The target is the gliding motility lipoprotein GldH from Hallella, or possibly one domain of it.

Target sequence: MRRFLFWGVWALVMLCCCCTGNQVYDHYQNVPISGWDKADVLSYDVAALRDSGWYATDLGLRMNNMYPFLSVTMVVSQAVYHPTAAGKKEPYLQPSMVKNDTINCSLRDDNGKVKGQGIIFYQYHYHVSAMKLQQGDSLHITVRHIMKREILPGLSDIGISMRRMMK

Starting nanobody, numbered sequentially along the chain: DVQLVESGGGVVQPGGSLRLSCVASGYIFSIVLTGWYRQAPGKEREKVAHIYRDGDTDYADSAKGRFTISRDESKNTVYLQMNSLRPEDTAAYYCRAKTGKGNSDYWGQGTLVTVSS

Backbone model:
């Protein structure tokens, strides 16, 4: 009886792990209820990668029904740092690479239908990049908006996720 | 911790030019934004210009077309070139650096700019 329970629990755990096995980073940050200031640059720190390979970076948005525009334009900046033999952290004056992507996050599809999921709050996901990275690489990712308005209301959370691509 | 040192302030006639410098030292690898702010006596501190890690810039309306922010990464220095100066540009000018890690803001001690005939 206990052997079947242990096997059942292990099988359930294995199924859960498989559902998230290639994701190496997933983090959402709140932005102020008064609005997201253009100068409030959001930072996301990705720890040293366990494996070399291709990685996809995605941007997530959560917003309420008070958002006044049909899109939001953001810059995602990904600074890549190679590991050093001594594990040197300071000072890191230059990353090995910085990839900058401007993402126009349209809230409607080509048919004019709302793309977001939800009733009161809407969640949106956008592809940012695919990059070849090395084992031990770490990243410092930033997100900021570049709308004409300095204080951008109606966004609640901004997220970055990274996954290893199965190629 | 980041340290910021401004220089280049002074007295100049209306229509003149000045270049401000801000040298950063310490733990500067996480700087995601550098900028210039100013505060005239009795007034609130206001943005003048920002430069972001991605190289993009933005300016307050009062600075557009007259002021230029730029960066020399080899010297860890951010500049503010101020042209066509007016008496209303008279203020203490402060360098700001924002880091992503720890979400910290750092400020310099300021450099005084006086525009008068």
């Amino acid at each position: 009886m206990r052997r079947f329970l242990f096997w059942g629990v292990w099988a359930l755990v294995m199924l859960c792990c498989c559902c998230t096995g290639n994701q190496v980073y997933d983090h959402y940050q709140n932005v102020p209820i008064s609005g997201w200031d253009k100068a409030d640059v959001l930072s996301y720190d990705v720890a040293a990668l366990r494996d070399s390979g291709w990685y996809a970076t995605d941007l997530g948005l959560r917003m309420n029904n008070m958002y006044p525009f049909l899109s939001v334009t953001m810059v995602v900046s990904q600074a890549v740092y190679h590991p050093t033999a001594a594990g040197k952290k300071e000072p890191y004056l230059q990353p090995s690479m910085v990839k900058n992507d401007t993402i126009n996050c349209s809230l409607r599809d080509d048919n004019g239908k709302v793309k977001g999921q939800g009733i009161i709050f809407y969640q949106y996901h956008y592809h940012v990049s695919a990059m070849k990275l090395q084992q031990g690489d770490s990243l410092h990712i930033t997100v900021r908006h570049i709308m004409k308005r300095e204080i951008l209301p109606g966004l609640s959370d901004i997220g970055i996720s990274m996954r290893r691509m199965m190629k | 911790d980041v340290q910021l040192v401004e220089s280049g302030g002074g007295v100049v006639q209306p229509g003149g030019s000045l270049r401000l410098s801000c040298v950063a030292s310490g733990y500067i690898f996480s700087i995601v934004l550098t900028g210039w702010y100013r505060q005239a006596p009795g007034k609130e501190r206001e943005k003048v210009a920002h430069i972001y890690r991605d190289g993009d810039t933005d300016y307050a309306d009062s600075a557009k077309g007259r002021f230029t922010i730029s960066r020399d990464e080899s010297k860890n220095t951010v500049y503010l070139q101020m042209n066509s100066l007016r008496p209303e540009d008279t203020a203490a000018y402060y360098c700001r650096a924002k880091t992503g890690k720890g979400n910290s803001d750092y400020w310099g001690q300021g450099t005084l700019v006086t525009v008068s005939s």

Every structure and binding outcome described here is computed, not measured.

## Design 1

Introduced into the binder, I28T, R53F and G100A give a predicted affinity that is severely compromised. R53, in CDR2, hydrogen-bonds to the target's H140 and the backbone of S77. F53 instead packs against target A79, H140 and T142, while binder D54 loses contact with target V75. T28 makes no steady contact, and A100 only grazes the target. The lost hydrogen bonds may matter, but their effect is not isolated.

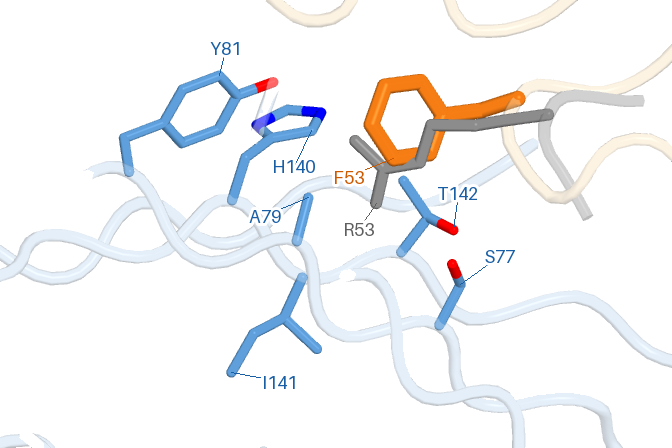
R53F near target S77, A79, H140 and T142, with the old side chain gray, the new one orange and target residues blue. The close-ups each come from a single predicted structure, whose polar contacts are dashed; the discussion ignores those that don't recur across predictions.

## Design 2

T34M and R53F leave the modelled hold on the target looser than that of the baseline, still the starting nanobody. F53 makes the same trade of hydrogen bonds for packing, and CDR1 position 34 has no steady contact before or after. Binder K98 gains target A39, but binder D54 loses target N100.

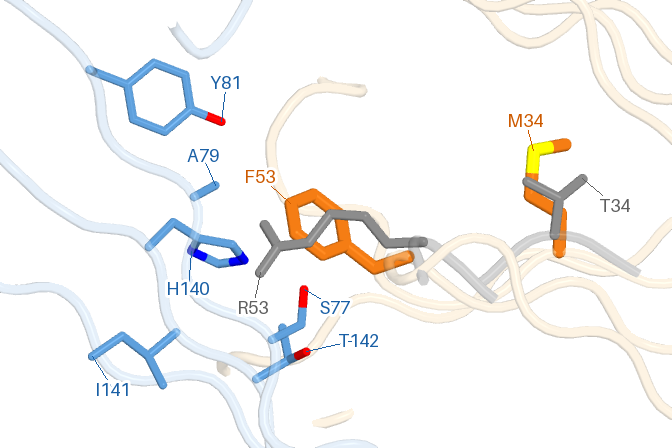
R53F and T34M, with target S77, A79, H140 and T142.

## Design 3

The D56G, G100A variant is predicted to bind better than the baseline. In CDR2, G56 gives up the aspartate's salt bridge to target R144, which binder D54 also engages. In CDR3, alanine's added methyl group turns a glancing contact with target H140 into packing. Either mutation could be responsible, and both enter the new baseline.

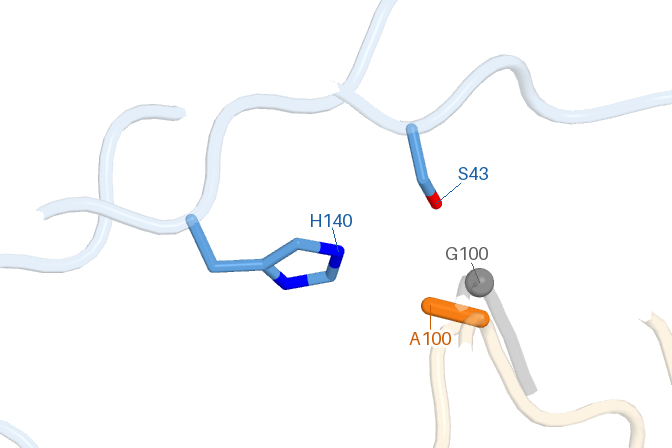
G100A beside target S43 and H140.

## Design 4

Y52D, R53S and D54F give a sharply reduced predicted affinity, with no reliable bound arrangement. Together they remove the Y52 ring from target V41 and R144, the R53 hydrogen bonds, and the D54 salt bridge to R144. CDR2 probably cannot spare so much at once.

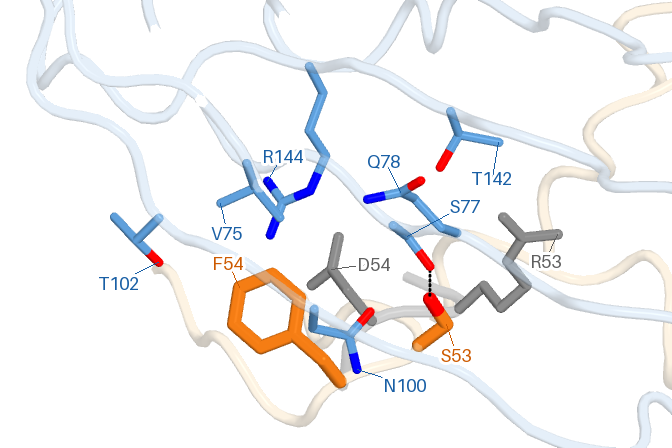
D54F and R53S near target V75, S77, N100 and R144.

## Design 5

R53F, G102P and N103K leave the predicted hold tighter, and this design becomes the baseline. F53 again packs on target A79, H140 and T142. In CDR3, K103 and the unchanged K101 form salt bridges with target D40 and D45, respectively, and K98 packs on A39. P102 makes no steady contact but may stiffen the loop. These gains could outweigh some lost CDR1 packing. Given designs 1 and 2, the value of F53 seems to depend on the surrounding sequence.

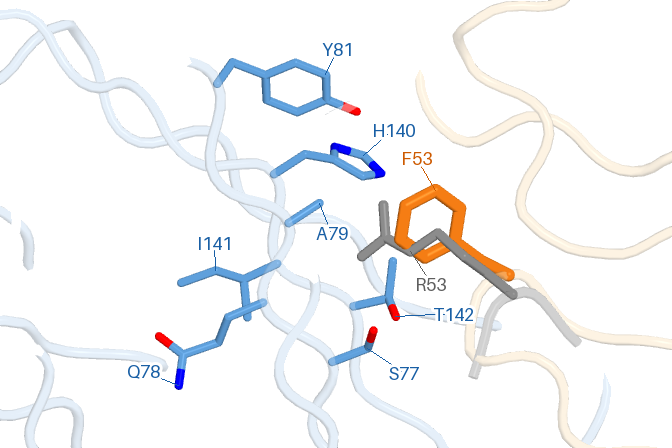
R53F near target S77, A79, H140 and T142.

## Design 6

The H50W, D54Y, K98Y, K103N variant is modelled as a far worse binder than the baseline and cannot be placed with confidence. It removes the acid facing target R144 and the lysine facing D40. Larger rings at binder positions 50 and 98, both near target A39, may also crowd the interface.

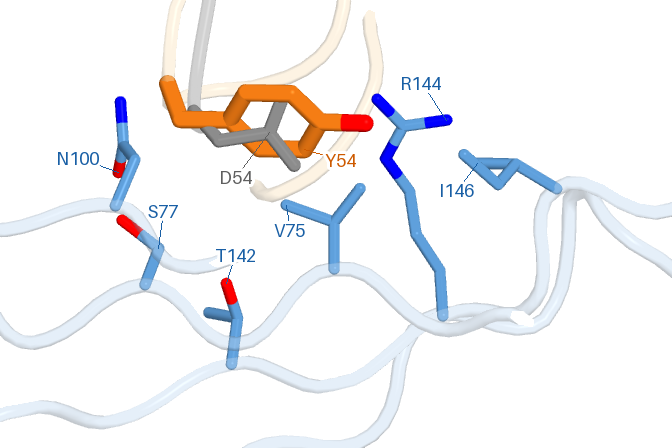
D54Y near target V75, N100 and R144, with the variant laid onto the baseline's pose.

## Design 7

Introduced together, Y52E, G56N, K101H and K103M greatly compromise predicted affinity, and no dependable complex emerges. Glutamate cannot reproduce the aromatic packing of Y52 on target V41, and the lysines that pair with target D45 and D40 are gone. Any of these losses could contribute.

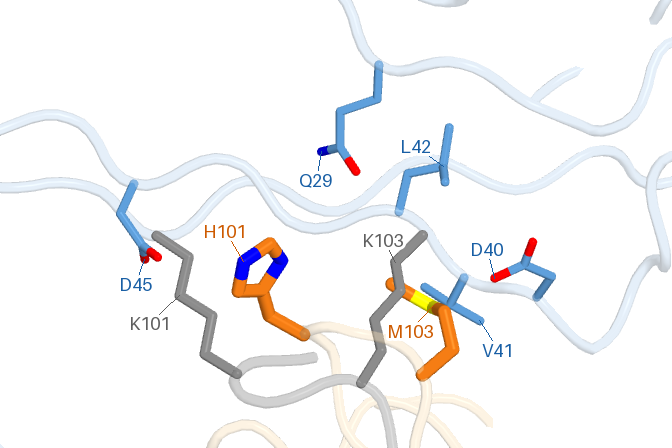
K101H and K103M near target D40 and D45, with the variant laid onto the baseline's pose.

## Design 8

I28T, S30H, T34M and K103G tighten the computed hold on the target. In CDR1, where S30 has no steady contact, H30 packs against target Y81, E90, P91 and H140. T28 brushes P91, and M34 stays out of contact. The unchanged Y27 now packs on target P91 and Y92 and hydrogen-bonds to Y92 through backbone. The CDR3 salt bridges to D40 and D45 disappear, so they appear dispensable here. All these mutations pass into the new baseline.

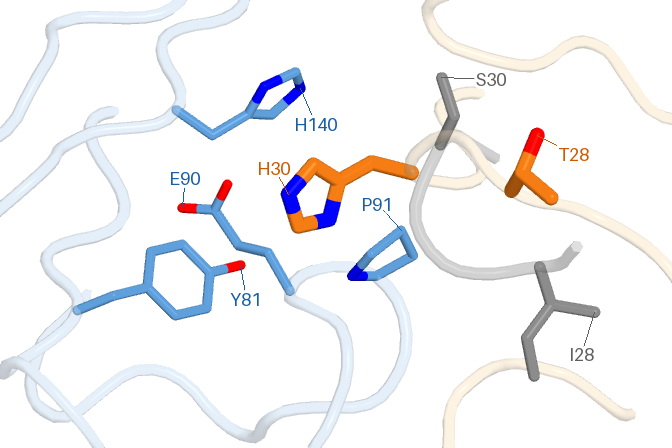
S30H and I28T near target Y81, E90, P91 and H140.

## Design 9

The H30S, A100G variant is predicted to bind about as well as the baseline, which is retained. S30 keeps only the packing on target H140, while G100 loses its slight touch on that residue. The broad contacts of H30 therefore seem unnecessary, and probably do not by themselves explain the gain in design 8.

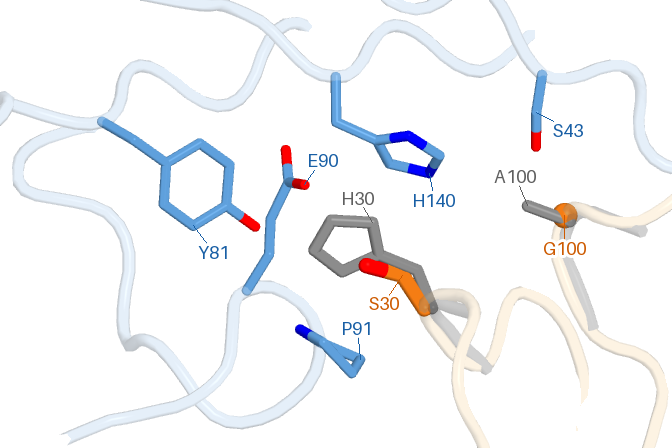
H30S and A100G, with target S43, Y81, P91 and H140.

## Design 10

Y27W and G56S give a predicted affinity that is compromised. W27 keeps the tyrosine's contacts with target Y92 but loses P91, suggesting that the larger ring fits this helical patch less well. S56 adds a hydrogen bond to target R144, yet the pair still falls short.

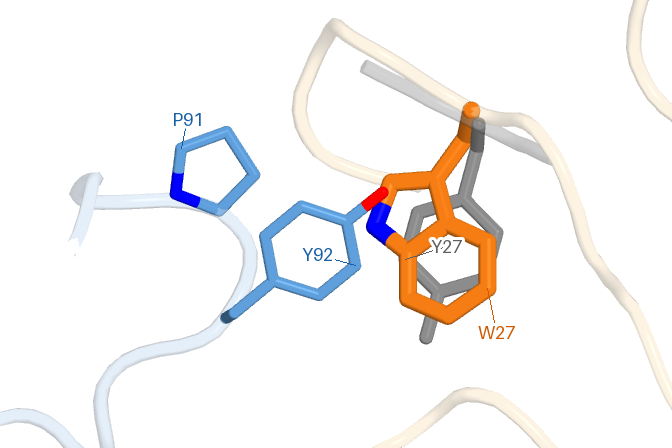
Y27W beside target P91 and Y92.

## Design 11

D54N and D58K leave the modelled hold much looser, with no trustworthy placement. Asparagine is close to aspartate in shape but lacks the charge for a salt bridge with target R144. D58K should relieve repulsion from target E150, although it puts a positive charge near target K38. Loss of the D54 charge is a plausible, unproven cause.

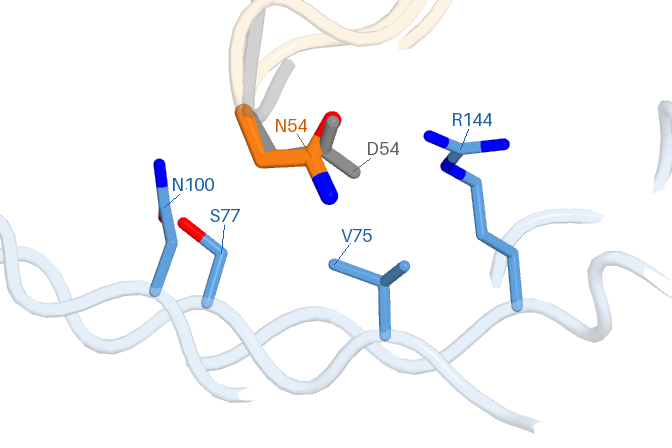
D54N near target V75, N100 and R144, with the variant laid onto the baseline's pose.

## Design 12

The F29Y, L33N, Y52V, D58F variant is computed to be a far worse binder, and its position on the target is uncertain. L33N puts a polar amide where leucine packs on target A39, and Y52V removes the ring lying against V41 and R144. Losing this nonpolar cover may matter more than removing the like charge near target E150.

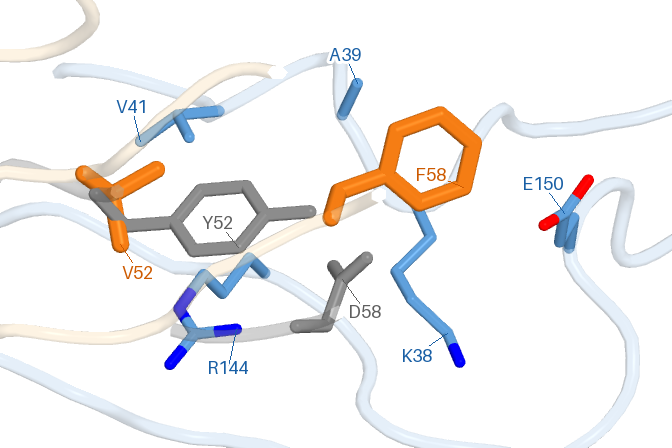
Y52V and D58F near target K38, V41, R144 and E150.

## Design 13

Introduced into the baseline, T28H, D54E and K98N cut predicted affinity steeply. E54 preserves the salt bridge to target R144 and packs on V75, S77 and N100, but the backbone hydrogen bond to N100 is lost. N98 no longer reaches target A39. H28 still only brushes target P91, and binder Y27 loses its hydrogen bond to Y92. Keeping an acid at position 54 is evidently not enough in this combination.

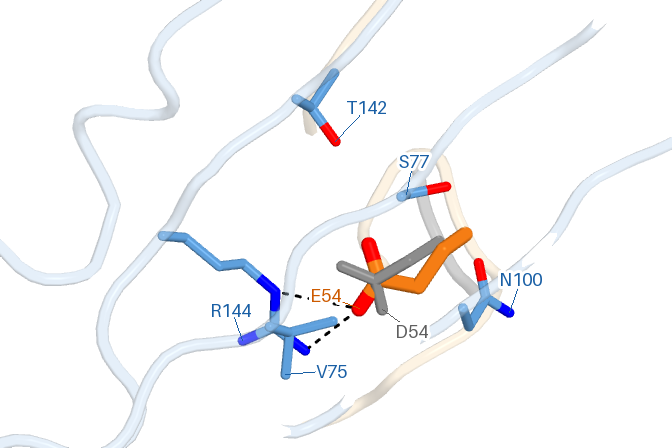
D54E near target V75, S77, N100 and R144.

## Design 14

T28D, V32F, Y52V and D58T leave the predicted hold far looser. The larger F32 reaches beyond target V41 to H140 and T142, while the smaller V52 keeps R144 but loses V41. T58 packs on target K38, and D28 grazes Y92 and L93. The binder shifts, and its Y27 moves from target P91 and Y92 to L93. The new contacts seem to reflect a displaced fit.

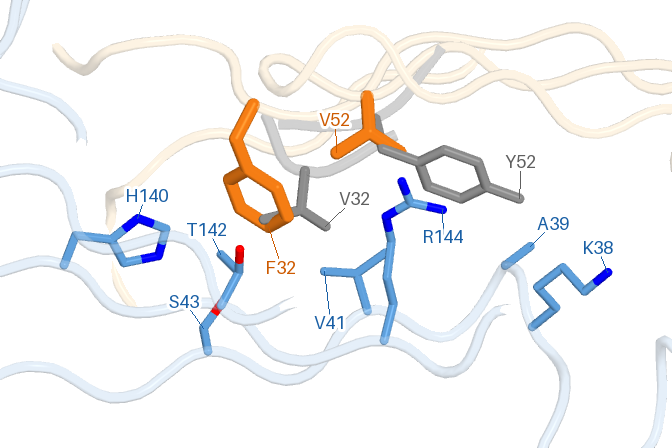
V32F and Y52V near target V41, H140, T142 and R144.

## Design 15

The Y52M, D54G, G56A variant is expected to bind far worse than the baseline, and no convincing complex forms. Flexible methionine lacks the flat face of tyrosine, and glycine offers neither charge nor side-chain packing. Target R144 thus loses its aromatic and acidic partners together, a likely cause.

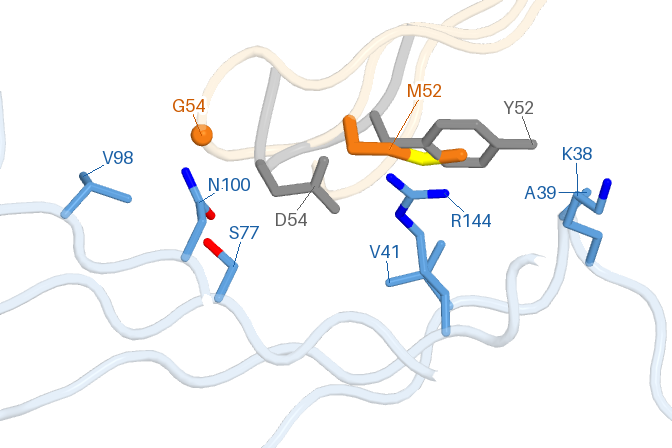
D54G and Y52M near target V41, N100 and R144.

## Design 16

T28D, D54I, G56P and K98R give a heavily compromised predicted affinity and no well-defined binding mode. Isoleucine cannot pair with target R144, and proline restricts the backbone where glycine may help CDR2 turn. Any contribution from the changes near target P91 and A39 is unresolved.

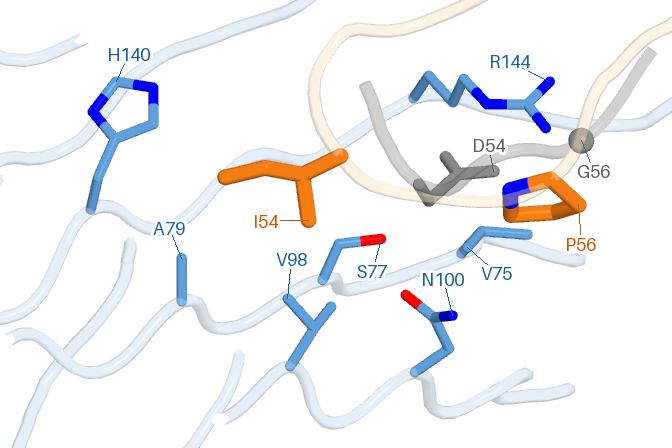
D54I and G56P near target V75, N100 and R144.

## Design 17

G26R and V32T leave the predicted hold about as it was, and the baseline stands. Like glycine, R26 makes only glancing contact with target Y92. Threonine has nearly the shape of valine and keeps the packing on target V41, suggesting that this site tolerates some polarity.

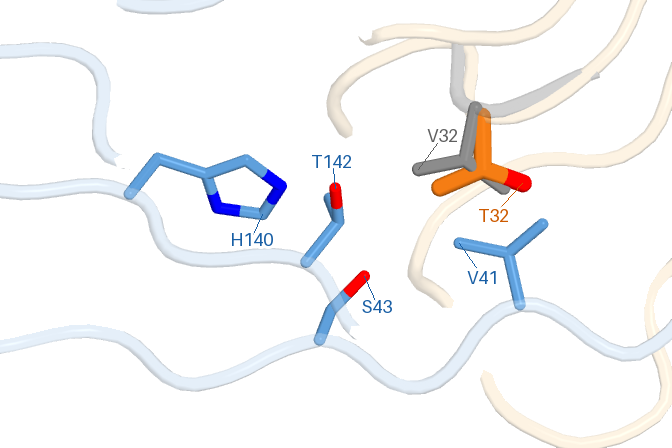
V32T near target V41, S43, H140 and T142.

## What the target favors

Design 8 is the best overall, predicted to bind far better than the starting nanobody and with a confidently modelled interface. It carries I28T, S30H, T34M, R53F, D56G, G100A, G102P and N103G.

Final sequence: DVQLVESGGGVVQPGGSLRLSCVASGYTFHIVLMGWYRQAPGKEREKVAHIYFDGGTDYADSAKGRFTISRDESKNTVYLQMNSLRPEDTAAYYCRAKTAKPGSDYWGQGTLVTVSS

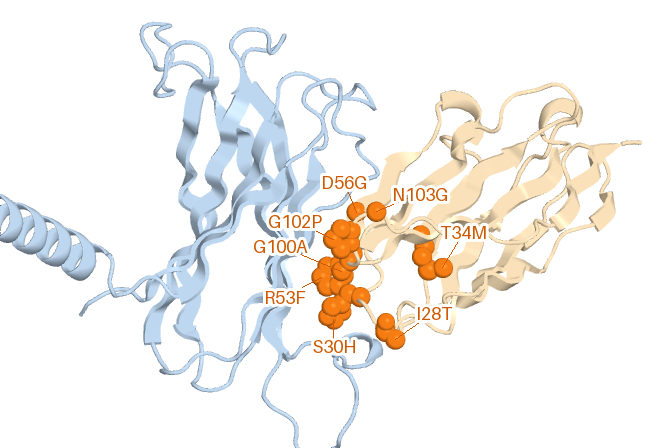
The final complex, with the target pale blue, the binder pale orange and side chains that differ from the start as orange spheres.

The predictions favor a CDR2 built around target R144, with binder Y52 packing on it and on V41, and binder D54 supplying a short acidic side chain. Every design that changes either position fares far worse, although each also carries other mutations. In the best design, F53 covers target A79, H140 and T142, and glycine occupies position 56.

In CDR1, the predictions favor tyrosine at 27 against target P91 and Y92, a small branched side chain at 32 against V41, and leucine at 33 against A39. Binder K98 also packs on A39, and framework K47 pairs with target E150. Positions 26, 30 and 100 appear tolerant, and the CDR3 salt bridges appear optional.

The predictions argue against replacing Y52 or D54, even with similar residues, and more tentatively against larger side chains at 27, 32 or 56. No design that removes the like charge of D58 near target E150 improves, so that apparent flaw is a poor reason to disturb the contacts around R144.